# Nanobody mutations against a DUF3024 domain-containing protein

The target is a DUF3024 domain-containing protein from the Patescibacteria group.

Target sequence: MDNKEQEKVINQIEKFFEVPERVADKIKIIAEKVRGGYVLIETRPRWDGSAGPWTKHPIAKIVFHNPLQEWRVYWMRASGKWWFYGQYKTFNKVLKIIDEDKDGCFWG

Starting nanobody and first parent, numbered sequentially: EVQLVESGGGLVQAGGSLRLSCAASGSIYNYRELGWYRQAPGKQRVVVASIYRGGIISYSNSVKGRFTISRDNAKNTVYLQMNSLKPEDTAVYYCWLRRSPTTDYWGQGTQVTVSS

Co-folded model of the target and the binder:
């Protein structure tokens, strides 16, 4: 996947999870490219109010599995390790699964 | 599909308090945002208080310090504690849940009337 396609995917993720203006000074959702996929990251201002980069908390990792032509989703457990969540045929389904968070794995 | 039923509205004198409740027919913990809107006579419906996913609370400037939003996920209920009520708070108050940028669910509304 080339750099322009990666930018499109990052923009799609960030648009899908765009926060309302009323909370935009408190939380922002970004995506970063990793090997084979993307990591969804929750960012917040520093706890003490200091200037500088916002804190980053990984929420989900999304990896495309070429042999099976499917998207694989992982979530971050308290151990700091990625745990397999599920596999899906389409990217839009991945975004909806993460957003709905039926099992309480991704958000908060 | 979720159904929302508000209660706790009524007539109250200025300076008084009311507590609104919103009972949901299903789980509320998975929504992007939840909270309360109000619509005064002849005005557009506007946000009053909300809880965004991750526990981020927002209040309109007109109610900060007077209103408190909370929720009880075990009871699938959202609350709005309204203190120091003013005649300007007179409105129909709506419980609201947001699933996605294009999918919202609304209650039927409960009238709050604050007399001077």
């Amino acid at each position: 996947m080339d750099n322009k396609e990666q930018e499109k995917v990052i923009n799609q993720i960030e648009k899908f999870f765009e926060v309302p203006e009323r909370v935009a000074d408190k939380i922002k959702i970004i995506a970063e490219k990793v090997r084979g996929g993307y990591v969804l990251i929750e960012t917040r201002p520093r706890w003490d109010g200091s200037a500088g980069p916002w804190t980053k908390h990984p929420i989900a990792k999304i990896v495309f599995h070429n042999p099976l032509q499917e998207w694989r989703v992982y979530w971050m457990r308290a151990s700091g390790k990625w745990w397999f969540y599920g596999q899906y045929k389409t990217f839009n389904k991945v975004l909806k699964i993460i957003d709905e968070d039926k099992d309480g794995c991704f958000w908060g | 599909e979720v159904q929302l039923v508000e209660s706790g509205g009524g007539l109250v004198q200025a300076g008084g308090s009311l507590r609104l409740s919103c009972a949901a027919s299903g789980s509320i913990y998975n929504y992007r945002e939840l909270g309360w809107y109000r619509q005064a006579p002849g005005k557009q419906r506007v946000v009053v208080a909300s809880i965004y996913r991750g526990g981020i609370i927002s209040y309109s400037n007109s109610v900060k310090g007077r209103f408190t939003i909370s929720r009880d996920n075990a009871k699938n209920t959202v609350y709005l504690q309204m203190n120091s009520l003013k005649p300007e708070d007179t409105a129909v108050y709506y419980c609201w849940l947001r699933r996605s940028p294009t999918t919202d669910y609304w209650g039927q509304g409960t009238q709050v009337t604050v007399s001077s």

All structures here are computed, so read every effect on binding as a prediction rather than a measurement.

## Y52L, R53K, S100G

Set against the parent, the Y52L/R53K/S100G variant is predicted to bind far worse. In the parent's CDR2, Y52 rests on target V19, P20 and V23, while R53 lies against target W107 and holds D99 through a salt bridge and a backbone hydrogen bond. S100 in CDR3 only grazes target D99.

The variant has no reliable pose. Leucine keeps the hydrophobicity and lysine the charge, so the flat ring and guanidinium may matter, though neither is tested alone.

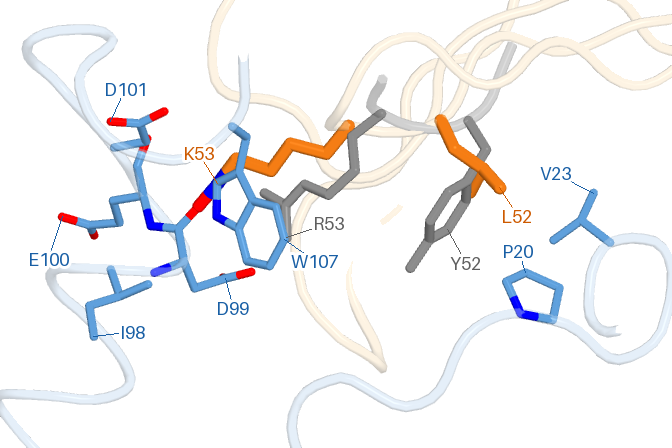
Binder R53K and Y52L near target P20, V23, D99 and W107, with old side chains gray, new ones orange and target residues blue. Only one of the repeated predictions is pictured each time, with dashes for its possible hydrogen bonds; only those that persist from model to model count as bonds in the text.

## I57N, S58R

With I57N and S58R in CDR2, predicted binding drops sharply, and the model cannot place the binder confidently. The parent's I57 makes a backbone hydrogen bond to target K26, and S58 brushes target R22 and V23. An arginine here would bring positive charge toward an already positive patch, a plausible source of trouble.

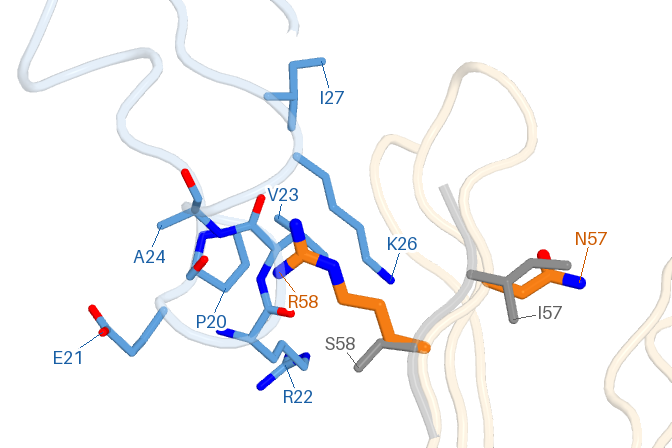
S58R and I57N overlaid on the parent's pose, beside target R22, V23 and K26.

## S50T, Y52Q, R98G

The combined effect of S50T, Y52Q and R98G is a much looser predicted hold, with no dependable pose. Removing CDR3's R98 should relieve repulsion from target R22, which binder S50 only skims. But glutamine at 52 gives up the aromatic cover over target V19, P20 and V23, and I suspect that outweighs any relief.

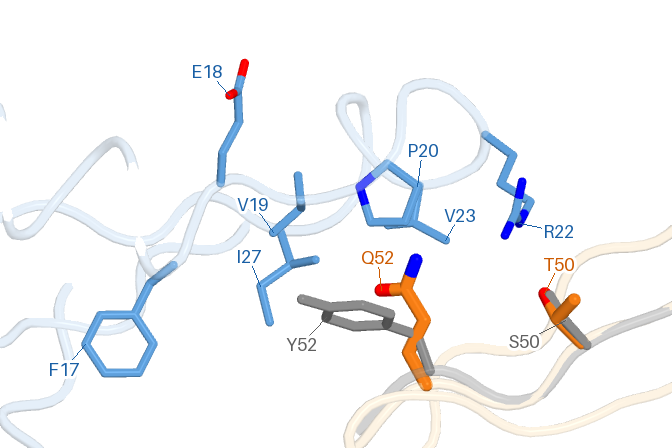
Y52Q and S50T overlaid on the parent's pose, near target V19, P20, R22 and V23.

## S50R, G54V, I57L

The S50R/G54V/I57L variant ranks far below the parent in predicted binding. The new R50 presses against target R22, so like charges still meet even though binder R98 is no longer close. V54 touches target R44 and W107 but loses glycine's backbone hydrogen bond to R44, and L57 loses the one to target K26. The added packing apparently cannot pay for all this.

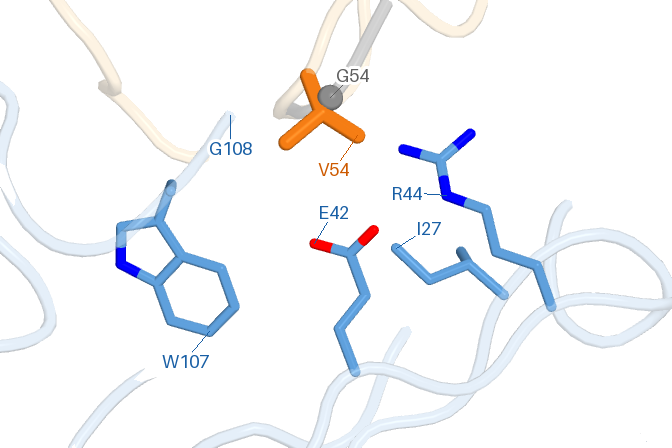
Binder G54V among target I27, E42, R44 and W107.

## Y29N, R53I, I57D

Given Y29N, R53I and I57D, modelled binding falls steeply and no convincing pose remains. In the parent, CDR1's Y29 leans on target G104 and I57 bonds to target K26. My main suspect is R53I, since isoleucine can provide neither the salt bridge nor the side-chain hydrogen bond to target D99.

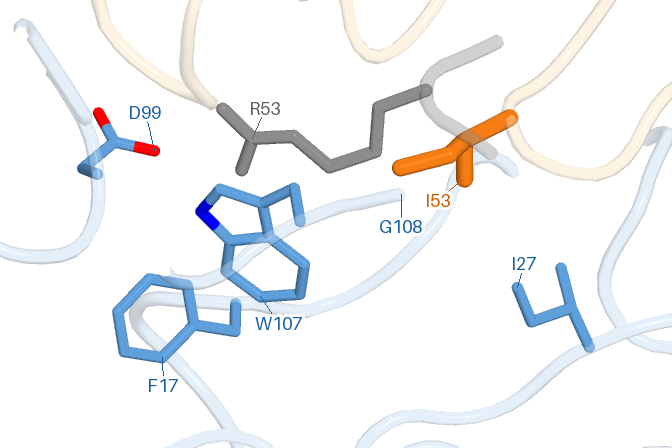
Binder R53I with target F17, D99 and W107.

## E33D, I56V, R99P

E33D, I56V and R99P leave the predicted hold neither tighter nor looser. The shorter D33 in CDR1 keeps the salt bridge to target R22, and V56 in CDR2 covers the same target V23, K26 and I27 as isoleucine. Position 99 in CDR3 stays marginal, grazing target D99 but no longer E100.

Binder S50 gains a hydrogen bond to target R22, and binder R98 is no longer near that arginine. Both look helpful, yet there is no net gain and the parent stays.

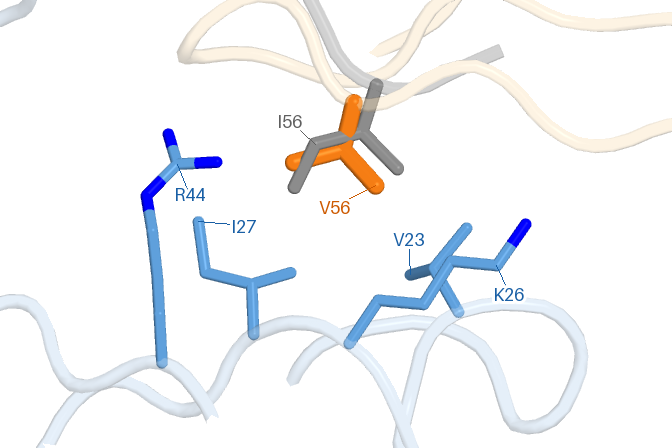
Binder I56V against target V23, K26 and I27.

## Y29V, E33D, I56V

Compared with the parent, the Y29V/E33D/I56V variant is predicted to bind better, and all three mutations carry forward. D33 and V56 preserve their contacts as before, with the same new S50 bond to target R22 and the same relief from binder R98. V29 gives up tyrosine's contact with target G104 and makes no lasting replacement.

This differs from the previous variant only in having Y29V and keeping R99. Either the valine helps or the proline was cancelling a benefit, and the contacts don't settle which.

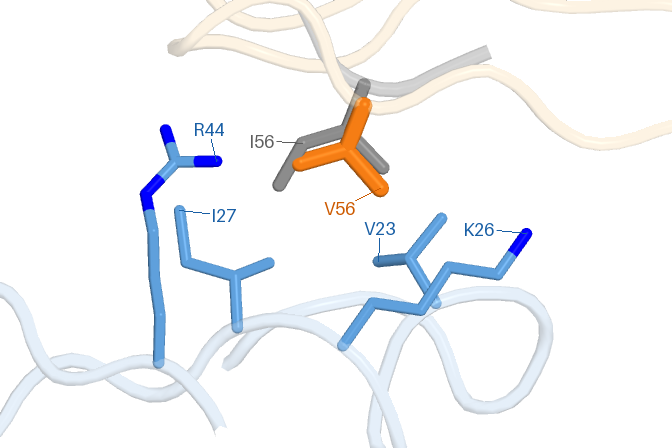
Binder I56V beside target V23, K26, I27 and R44.

## G54L, S100T

Predicted binding stays about level with G54L and S100T, so neither is kept for now. L54 reaches target I27, E42 and W107 while preserving the backbone hydrogen bond to R44 that was missing in the valine variant. T100, like serine, hardly meets target D99. The leucine appears to fit, but more contact does not automatically mean a gain.

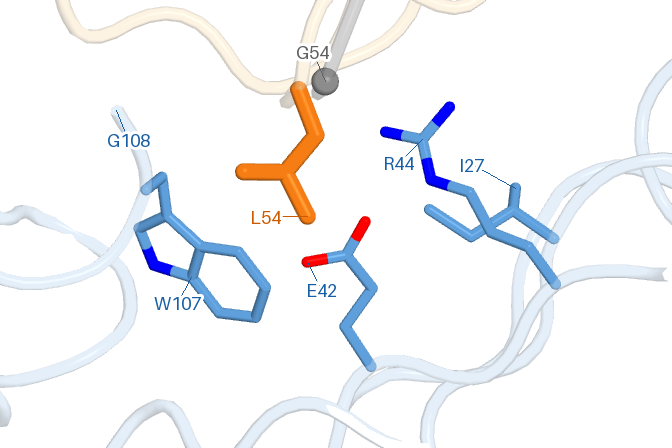
Binder L54 replacing glycine near target I27, E42, R44 and W107.

## Y31A, G54L, T102D

Y31A, G54L and T102D together tighten the predicted hold, making this the new parent. L54 again nestles against target I27, E42 and W107 and retains the bond to R44. Neither position 31 in CDR1 nor 102 in CDR3 touches the target consistently, before or after.

Since G54L gave no gain alongside S100T, I wouldn't credit it alone. The other mutations might affect loop shape or overall charge, but the contacts leave that unexplained.

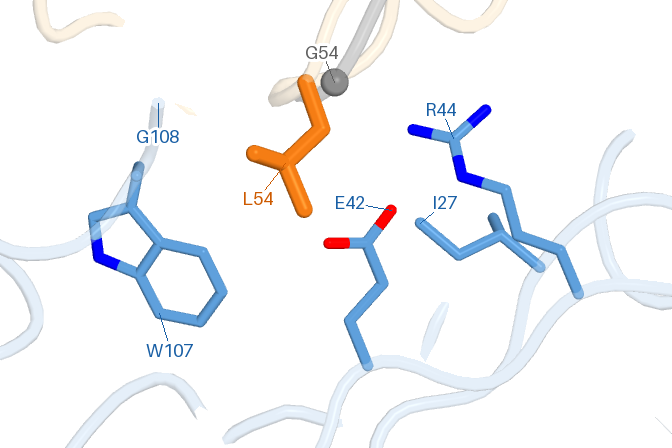
Binder G54L with target I27, E42, R44, W107 and G108.

## R32F, D33N, S50T

The R32F/D33N/S50T variant is expected to be a far poorer binder than its parent, and it has no trustworthy pose. CDR1's R32 had a salt bridge to target D99 and a hydrogen bond to the backbone of target F16, while D33 and S50 both held target R22. Phenylalanine and asparagine are uncharged, so the likely cost is the loss of both CDR1 salt bridges.

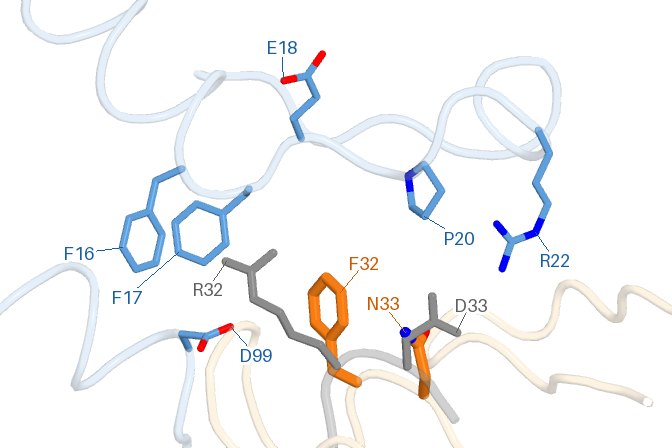
Binder R32F and D33N near target F16, R22 and D99.

## L54F, I57L, S58L

With L54F, I57L and S58L, computed binding drops heavily. F54 keeps leucine's contacts and extends to target I59 and G108, and binder Y52 picks up target I27.

However, L57 again loses the backbone bond to target K26. L58 lies against target R22, V23 and K26 but cannot make the hydrogen bond that the parent's S58 now donates to R22's backbone. Binder P101 also leaves target F16. The extra bulk may shift the binder, trading well-placed polar contacts for less useful packing.

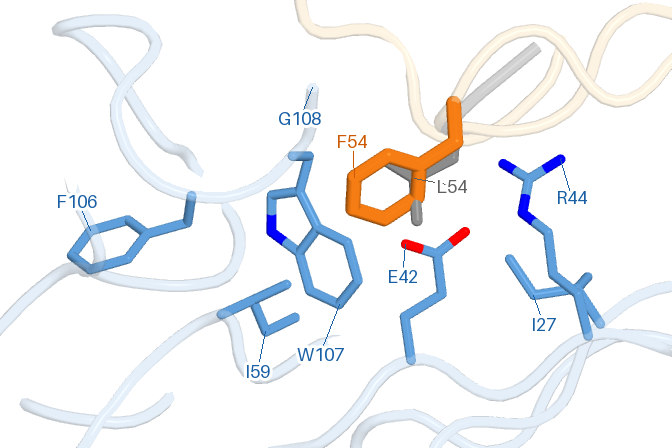
Binder L54F among target I27, E42, R44, I59 and W107.

## Y52R, R53Q, I57Q

The predicted effect of Y52R, R53Q and I57Q is a far weaker grip, with the pose left uncertain. Arginine puts a charge where tyrosine covered nonpolar target V19, P20 and V23, and Q53 cannot form a salt bridge with target D99. Either could be enough, which obscures what Q57 does to the bond with target K26.

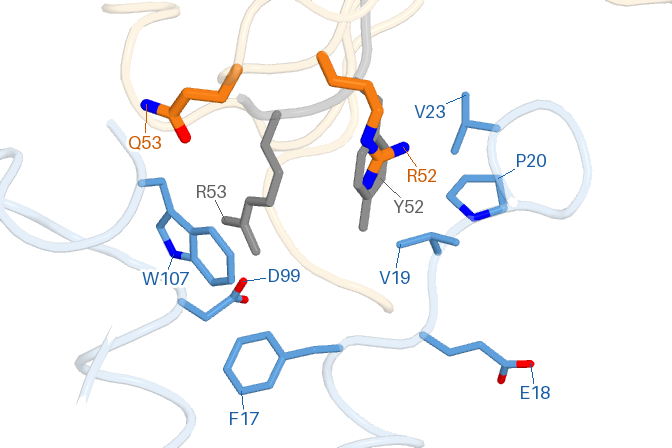
Y52R and R53Q overlaid on the parent's pose, near target V19, P20, V23, D99 and W107.

## L54F, S58R, W96R

Against the parent, the L54F/S58R/W96R variant shows far inferior predicted binding and no settled pose. S58 had bonded to target R22, and W96 at the base of CDR3 lightly touched it, so two new arginines nearby probably bring repulsion. F54 enlarges the side chain facing target I27 and W107, but it allowed a pose earlier and is unlikely to explain this alone.

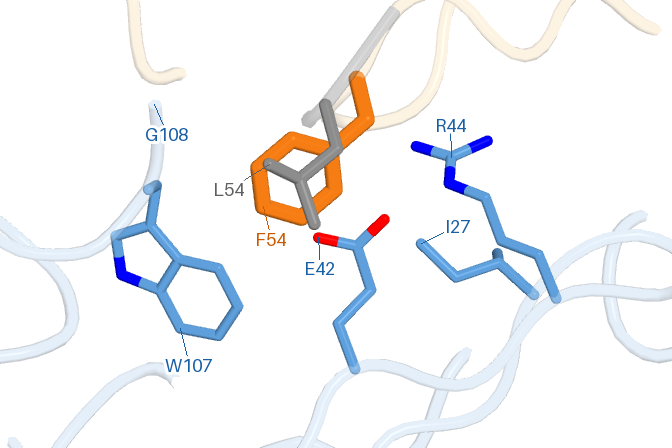
Binder L54F beside target I27, E42, R44 and W107.

## S100T, P101L

Predicted binding rises with S100T and P101L in CDR3, and this variant becomes the parent. T100 now sits against target D99 and E100, where serine only grazed D99. L101 keeps proline's contact with target F16 and adds a backbone hydrogen bond to target D99. Binder R99 gains a bond to the backbone of target E100, and binder R32 settles against target D99.

Leucine has the backbone NH that proline lacks, which may help the loop seat on this helix. S100T made no such contacts beside proline, though P101L is never tested alone.

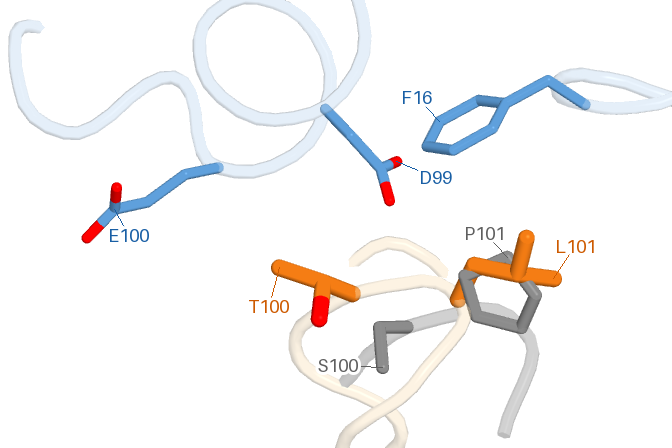
Binder P101L and S100T against target F16, D99 and E100.

## D33N, T100L, L101F

D33N, T100L and L101F greatly loosen the modelled hold, leaving no credible pose. Asparagine removes the charge that paired with target R22. The larger L100 and F101 may also crowd the spots where threonine met target D99 and E100 and leucine met target F16.

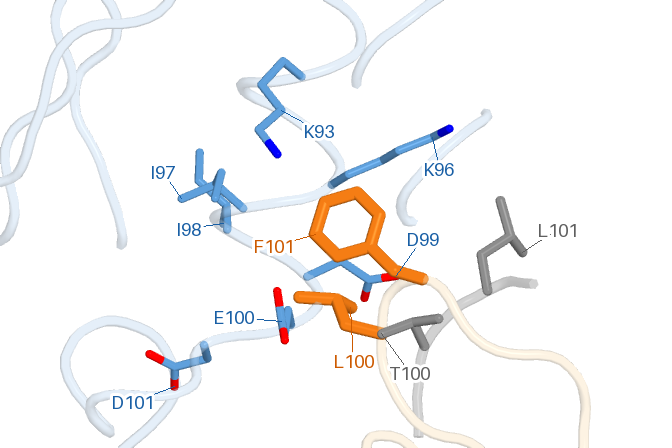
T100L and L101F overlaid on the parent's pose, near target K96, D99 and E100.

## R53D, S58D, L101F

The R53D/S58D/L101F variant is predicted to fall far short of the parent, and its placement is unresolved. D53 turns attraction to target D99 into probable repulsion. D58 might suit the charge of target R22, but it lacks serine's hydroxyl for bonding to that backbone. With these alongside, I can't judge how F101 suits target F16.

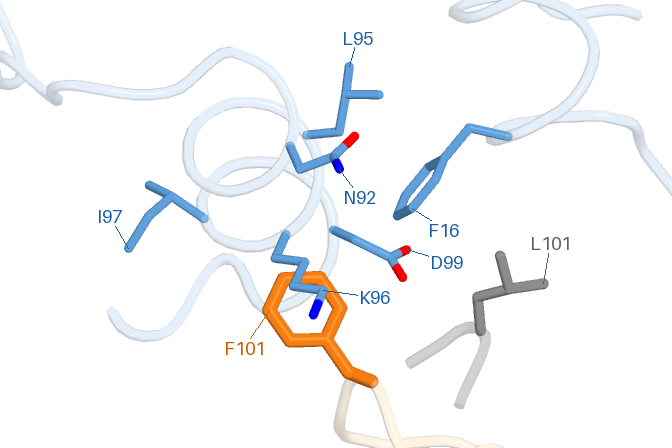
L101F overlaid on the parent's pose, near target F16, K96 and D99.

## What the predictions favor

The best design overall is the S100T/P101L variant, which also carries Y29V, Y31A, E33D, G54L, I56V and T102D. It has a confidently modelled interface and is predicted to bind far better than the start.

Final sequence: EVQLVESGGGLVQAGGSLRLSCAASGSIVNARDLGWYRQAPGKQRVVVASIYRLGVISYSNSVKGRFTISRDNAKNTVYLQMNSLKPEDTAVYYCWLRRTLDTDYWGQGTQVTVSS

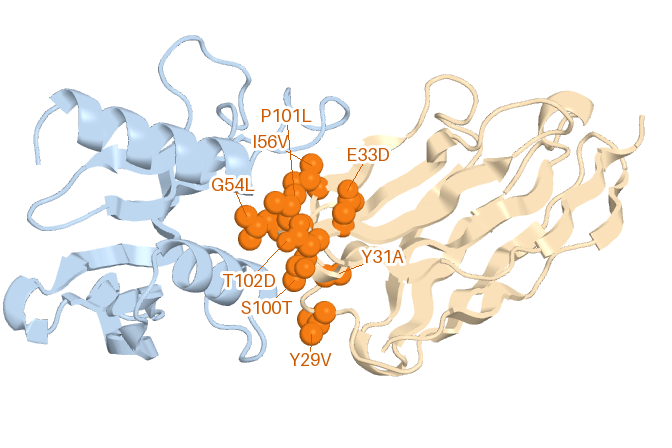
The whole final complex, with the target pale blue, the binder pale orange and side chains that differ from the start as orange spheres.

Because mutations came in groups, these preferences are inferences. Around target D99, the predictions favor arginines at binder 32 and 53, supported by T100 and by a leucine at 101 that covers target F16 and offers a backbone NH. Around target R22, they favor an acid at binder 33 and small serines at 50 and 58 for hydrogen bonding.

The nonpolar contacts suit a tyrosine at binder 52 over target V19, P20 and V23, a valine or isoleucine at 56, and a leucine at 54 against target I27 and W107. Preserve the backbone bonds from binder 54 to target R44 and from binder 57 to target K26, and keep I57, since every variant replacing it fares badly.

The predictions argue against adding positive charge near target R22, removing any salt-bridge partner, or gaining bulk at the expense of those hydrogen bonds.